The starting design is a nanobody modelled against a DUF2384 domain-containing protein from Marinobacter sp. NP-4(2019).

Target: MPRTLQPRIHNLPSALRGAEMNTEDFEKLQAQAYAEVLELFSYDANEVDKWLLERVRGLNYMTPKEALQSEEGISKLRTLIGRLQHGIPT

Starting design: QVQLVETGGGLVQAGGSLRLSCATSGFTFSSYLLGWYRQAPGKERELVASISSSGTAKYADSVKGRFTISRDNAKNTISLEMNSLKPDDTAVYYCNILWSPSSFKKNWGQGTQVTVSS

Computed backbone of the complex, before any changes:
């Protein structure tokens, strides 16, 4: 299976592998995504924590807190962050 | 239950240094994004430094270059080395978990007072 450079992926394949990410690795992935949100908000943790609870159009009206609960949601969130940091219309 | 205890604060002259420490228990220390916050009188608590499980540190612009966060996974502690202190750094300093899968709501300790006099 070719390794696609990630605009997106983890999506290695979710459907292809028998193995799921273990709990510790998933928690590290969540923490990394949260840190990326912090950078988007210029390190304003109070605003980040409020934003995590808001429904966001660019996440199809999912909250970022909800997105953090799955590998797919985290992938969508990180893609949105990348677009916002680079000024790409969403 | 999660416990975080801050120590090392005190009174220091402008330009001086302090080192804060945070003893932690009740969670798997090595997996979590941790950090230091501060709250000056009349202001909201603000994040000043964070450190990832891999040891990657990030800083608020107001302290960048002067403060260094570190972690010691063997002792379950994080530390904040504060150099070139300014009166504007006067605050109660707190440590906490920035992100935890088991709870989003943070529990704050008593903190440790840092006072920088001119």
């Amino acid at each position: 299976m070719p390794r696609t450079l990630q605009p997106r992926i983890h999506n290695l394949p979710s459907a292809l592998r028998g193995a799921e990410m273990n709990t510790e690795d998933f928690e590290k992935l969540q923490a990394q995504a949260y840190a990326e949100v912090l950078e988007l908000f210029s390190y304003d943790a109070n605003e980040v924590d409020k934003w995590l609870l808001e429904r966001v159009r660019g996440l199809n009206y999912m909250t970022p807190k909800e997105a953090l609960q799955s590998e797919e949601g985290i992938s969508k969130l990180r893609t949105l962050i990348g677009r916002l940091q680079h000024g790409i219309p969403t | 239950q999660v416990q975080l205890v801050e120590t090392g604060g005190g009174l220091v002259q402008a330009g001086g240094s302090l080192r804060l420490s945070c003893a932690t228990s009740g969670f798997t220390f090595s997996s979590y994004l941790l950090g230091w916050y501060r709250q000056a009188p009349g202001k909201e608590r603000e994040l000043v430094a964070s450190i990832s499980s891999s040891g990657t540190a990030k800083y608020a612009d107001s302290v960048k270059g002067r403060f260094t966060i570190s972690r010691d996974n063997a002792k379950n502690t994080i530390s904040l080395e504060m150099n070139s202190l300014k009166p504007d750094d006067t605050a109660v300093y707190y440590c906490n978990i920035l992100w935890s899968p088991s709870s989003f709501k943070k529990n704050w300790g008593q903190g440790t007072q840092v006072t920088v006099s001119s």

The nanobody lies against a largely helical surface. Its CDR1 and CDR3 loops meet the region around target Y34, while CDR2 and framework residues surround target Y43. Numbering is sequential along each chain, not by an antibody scheme. All structures and outcomes here come from computation, and no affinity is measured.

## L33V

Binder L33, in CDR1, packs against target Y34 and A35. True or false: L33V makes the nanobody a weaker binder?

Result: True, it is predicted to be weaker, and the mutant has no reliable pose. Valine is hydrophobic too, but may be too short to reach the helix.

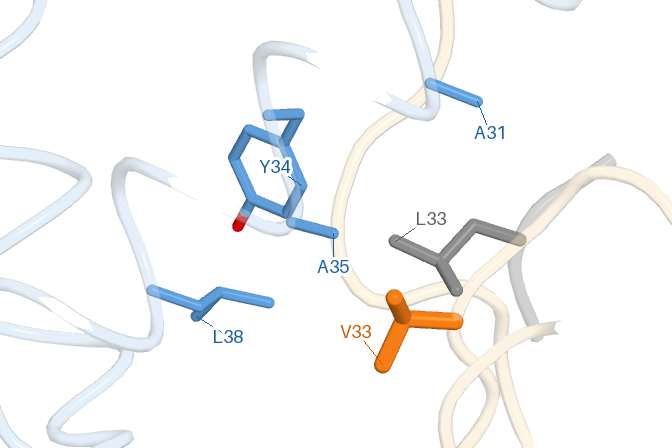
L33V near target A31, Y34, A35 and L38, with the old side chain gray, the new one orange and target residues blue. Here and below, any dashes link polar atoms that lie close in one sampled model; the text follows the consensus of the predictions, so the two can differ.

## L33S

Does L33S, at the same contact with target Y34 and A35, hurt binding?

Result: Yes, predicted binding suffers, and the placement becomes uncertain. A small, polar serine probably leaves this nonpolar patch uncovered.

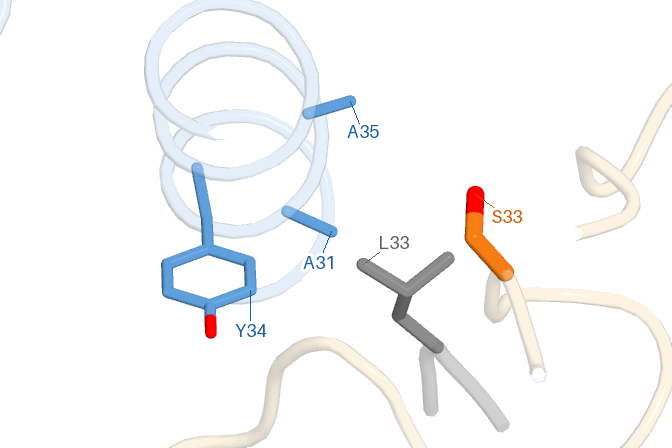
L33S near target A31, Y34 and A35.

## L98D

Binder L98, in CDR3, rests on target Y34. If the L98D mutant were made, would it lose grip?

Result: Yes, its grip is expected to loosen, and no dependable pose emerges. Burying a charge against an aromatic ring is likely to be costly.

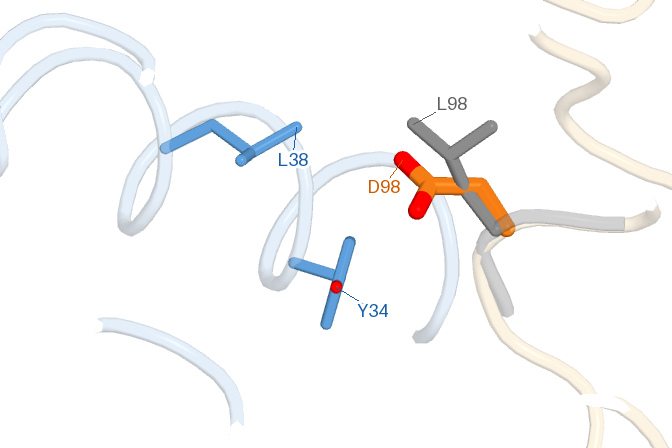
L98D overlaid on the earlier pose, near target Y34 and L38.

## S31L

Binder S31, in CDR1, only grazes target E24 and E27. True or false: S31L weakens binding?

Result: True, the prediction is weaker, with no settled binding mode. A bulky, greasy side chain may sit poorly beside these glutamates.

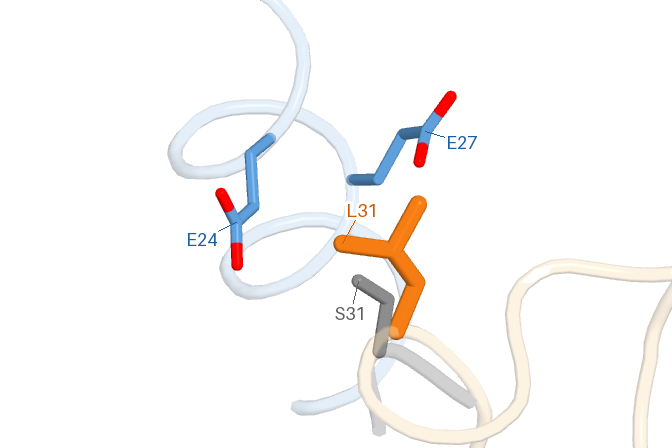
S31L overlaid on the earlier pose, near target E24 and E27.

## K106R

Binder K106, in CDR3, forms a salt bridge with target D49. Does K106R hurt binding?

Result: No, predicted binding is essentially unchanged, so lysine stays. Arginine keeps the salt bridge and adds a hydrogen bond to target Y34 without clear gain, suggesting that the charge is what matters.

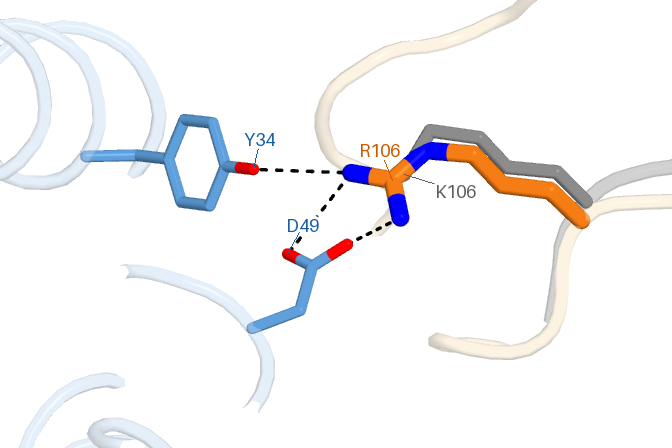
K106R near target Y34 and D49.

## L33K

Would the L33K mutant, replacing the leucine against target Y34 and A35, lose grip?

Result: Yes, the modelled grip loosens and the pose is doubtful. Lysine has the reach, but its charge probably finds no partner on this patch.

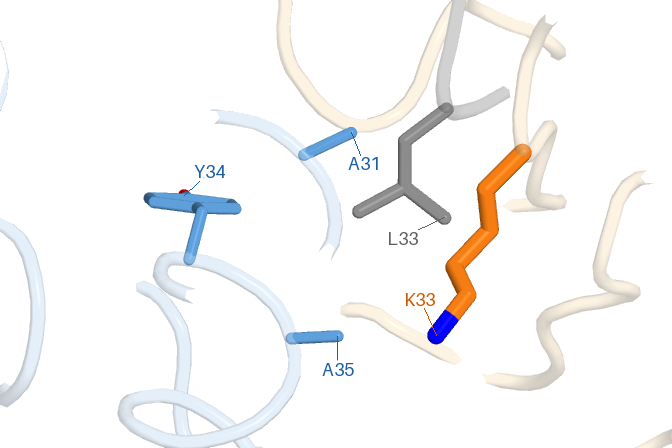
L33K near target A31, Y34 and A35.

## K58L

Binder K58, in CDR2, makes a salt bridge with target E39, packs on target Y43 and shares a backbone hydrogen bond with it. True or false: K58L makes a weaker binder?

Result: False; computed binding barely shifts, and K58 is retained. Leucine gives up the salt bridge but preserves the Y43 contacts, so the charge seems dispensable.

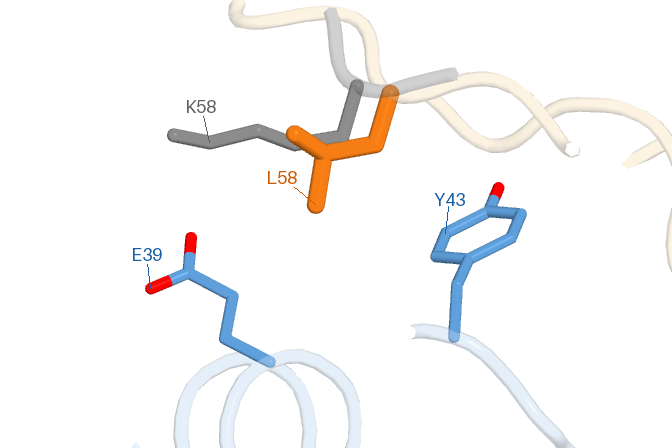
K58L near target E39 and Y43.

## W99M

Binder W99, in CDR3, lies against target Q30, A31, Y34 and L68. Does W99M hurt binding?

Result: Yes, it is predicted to hurt, and the mutant cannot be placed with confidence. Flexible methionine may be a poor stand-in for a flat, rigid ring.

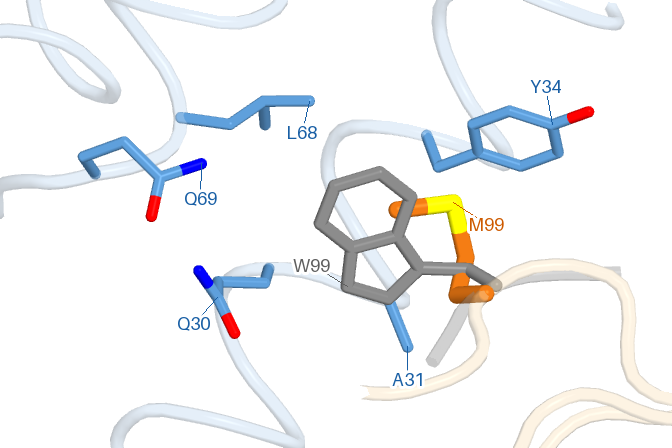
W99M overlaid on the earlier pose, near target Q30, A31, Y34, L68 and Q69.

## K106I

Binder K106 pairs with target D49. If the K106I mutant were made, would it lose grip?

Result: Yes, a looser grip is predicted, without a trustworthy pose. Isoleucine cannot form the salt bridge that lysine and arginine share, which likely explains the loss.

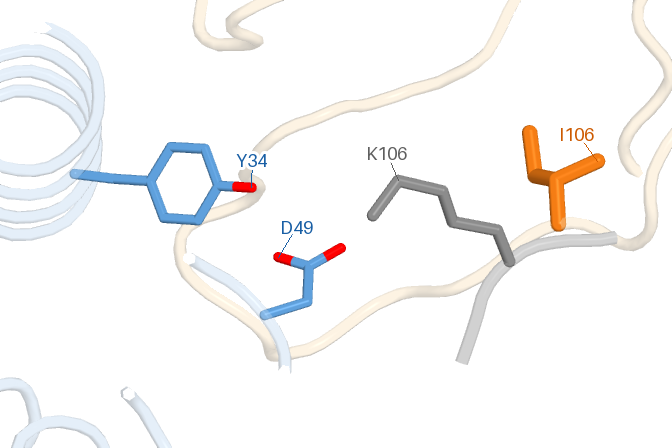
K106I overlaid on the earlier pose, near target Y34 and D49.

## L33T

True or false: L33T, at the leucine touching target Y34 and A35, weakens binding?

Result: True, modelled binding weakens, and the pose is unresolved. Threonine is short like valine and also polar, so it presumably covers the patch poorly.

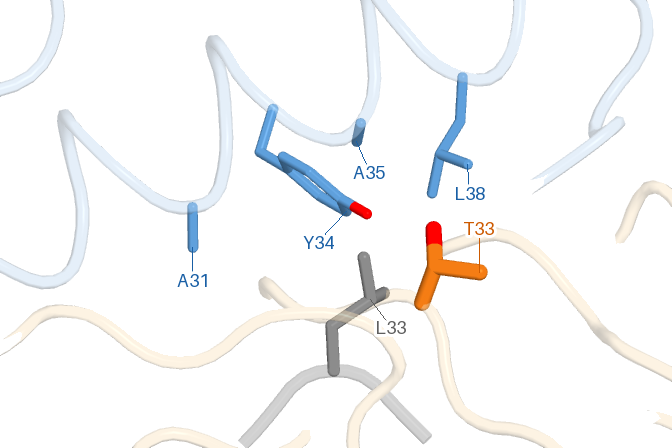
L33T near target A31, Y34, A35 and L38.

## S52L

Binder S52, in CDR2, has no consistent contact with the target. Does S52L hurt binding?

Result: No, it is predicted to help, and this mutant becomes the running best. Leucine packs on target A31 and Q32, apparently burying helix surface that serine cannot reach.

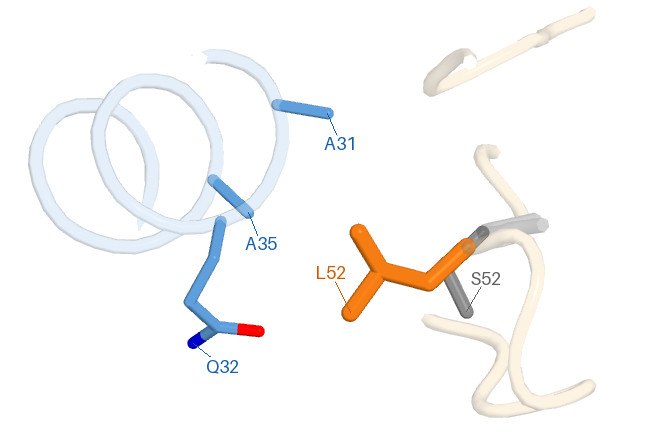
S52L near target A31, Q32 and A35.

## L52I

Binder L52 now touches target A31 and Q32. If L52I were made in the running best, would it lose grip?

Result: Yes, its grip is expected to loosen, with no convincing pose. Isoleucine is the same size but branches nearer the backbone, so shape seems to matter as well as hydrophobicity.

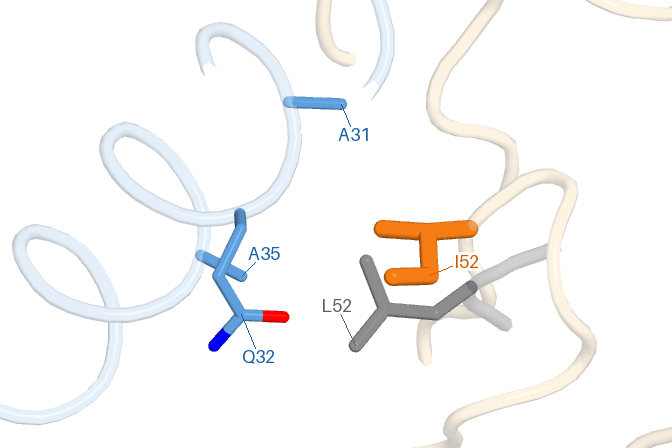
L52I near target A31, Q32 and A35.

## L33G

In the running best, binder L33 still packs on target Y34 and A35. True or false: L33G makes a weaker binder?

Result: True, it is predicted to be far weaker, and the placement is unreliable. Removing the side chain probably leaves a cavity and makes the loop more flexible.

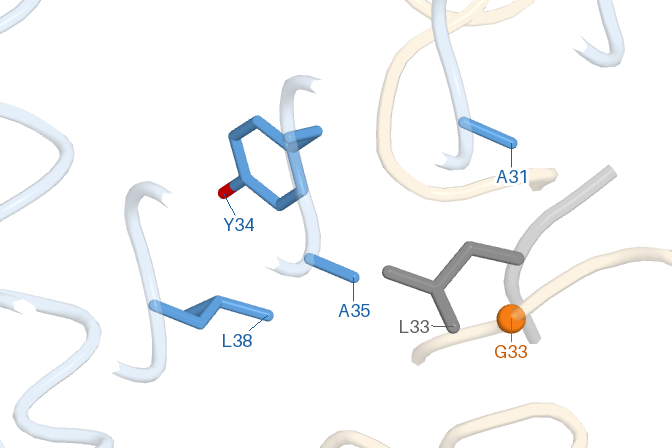
L33G near target A31, Y34, A35 and L38.

## S31D

Binder S31 rests against target E27 in the running best. Does S31D hurt binding?

Result: Yes, computed binding worsens. Aspartate lands near target E24, where like charges probably repel. Elsewhere, binder L52 loses its packing on target A31, and binder K106 its salt bridge with target D49.

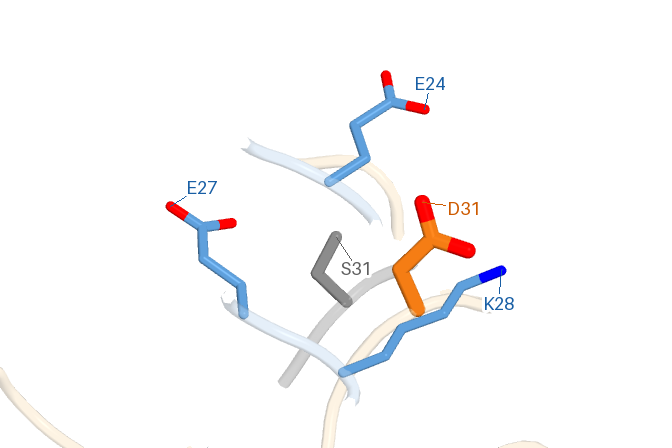
S31D near target E24, E27 and K28.

## W99V

Binder W99 now contacts target Q30, Y34, L68 and the target's own L52. Would the W99V mutant lose grip?

Result: Yes, the predicted loss is large, and no firm pose is found. Valine is likely much too small to span these residues.

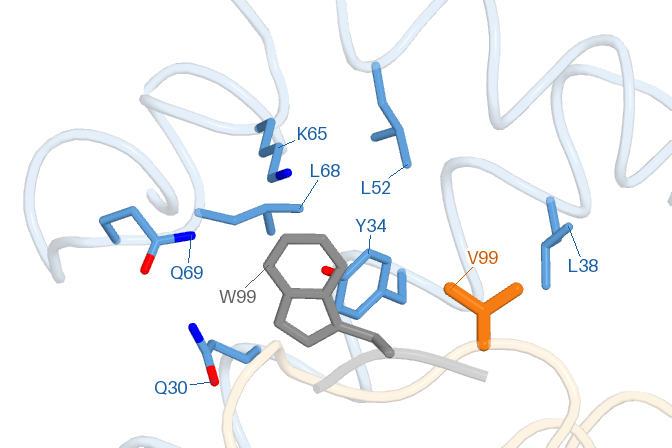
W99V near target Q30, Y34, L38, L52, K65, L68 and Q69.

## L33Y

True or false: L33Y, changing the side chain against target Y34 and A35, weakens binding?

Result: True, modelled binding is much weaker, and the pose is uncertain. Tyrosine may crowd the helix. Since smaller residues also fare worse, the space seems closely matched to leucine.

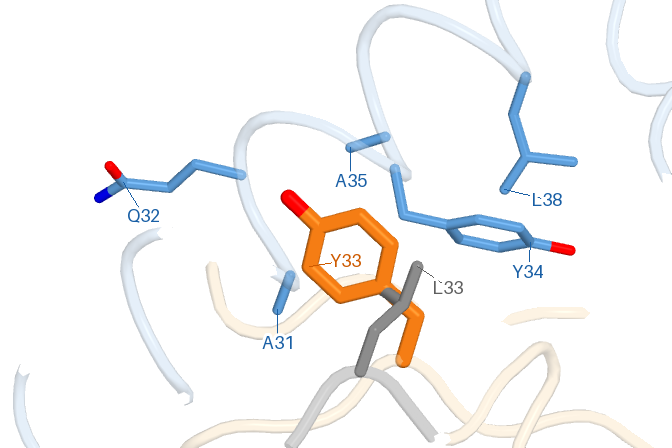
L33Y near target A31, Q32, Y34, A35 and L38.

## W99F

Binder W99 sits among target Q30, Y34, L52 and L68. Does W99F hurt binding?

Result: No, predicted binding improves, and W99F joins S52L in the running best. Phenylalanine touches the same residues, while binder P101 shifts its packing from target E27 to Q30. Given methionine and valine, the pocket seems to prefer an aromatic ring, though the contacts do not explain why the smaller ring does better.

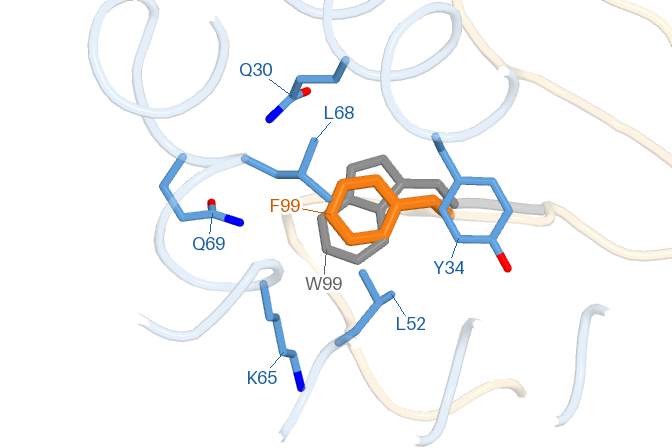
W99F near target Q30, Y34, L52, K65, L68 and Q69.

## Y32K

Binder Y32, in CDR1, packs on target E27 and hydrogen-bonds to it. If the Y32K mutant were made, would it lose grip?

Result: No, its grip is predicted to tighten, and it becomes the running best. Lysine forms a salt bridge with target E27, and binder S31 gains packing on target E24. A positive charge plausibly suits this acidic stretch better than neutral tyrosine.

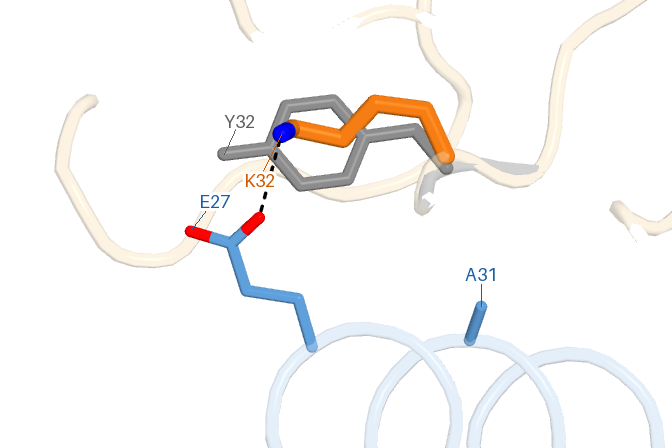
Y32K near target E27 and A31.

## The design and its target

The best design overall carries Y32K+S52L+W99F. It is predicted to bind far better than the start, with a confidently modelled interface.

Final design: QVQLVETGGGLVQAGGSLRLSCATSGFTFSSKLLGWYRQAPGKERELVASILSSGTAKYADSVKGRFTISRDNAKNTISLEMNSLKPDDTAVYYCNILFSPSSFKKNWGQGTQVTVSS

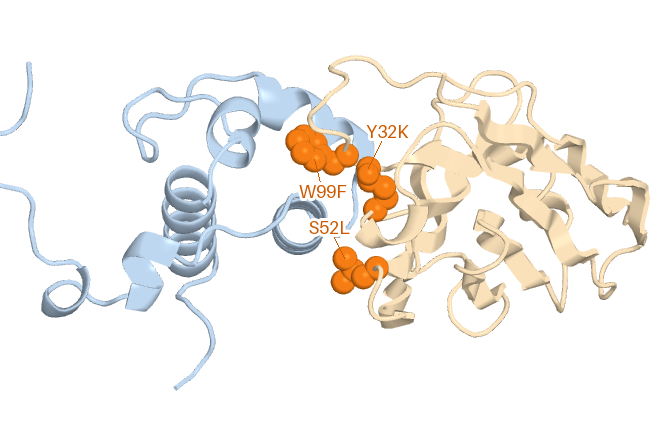
The final complex, with the target pale blue, the binder pale orange and the side chains that differ from the start as orange spheres.

The predictions favor closely fitted hydrophobic side chains along the helix bearing target A31, Y34 and A35. That means leucine at binder positions 33, 52 and 98, and an aromatic ring at 99, preferably phenylalanine, reaching toward target L68.

Around this core, they favor positive charges facing acidic residues: lysine at binder 32 for target E27, and lysine or arginine at 106 for target D49. Small, polar serine suits position 31. At 58, lysine and leucine serve about equally, both keeping contact with target Y43. Binder L47, S50 and A60 also meet Y43, and binder E44 and R45 hydrogen-bond to target N46, but these positions are untested.

The models argue against smaller, bulkier or charged replacements at binder 33, isoleucine at 52, and non-aromatic residues at 99. They also disfavor aspartate at 98, aspartate or leucine at 31, and giving up the positive charge at 106.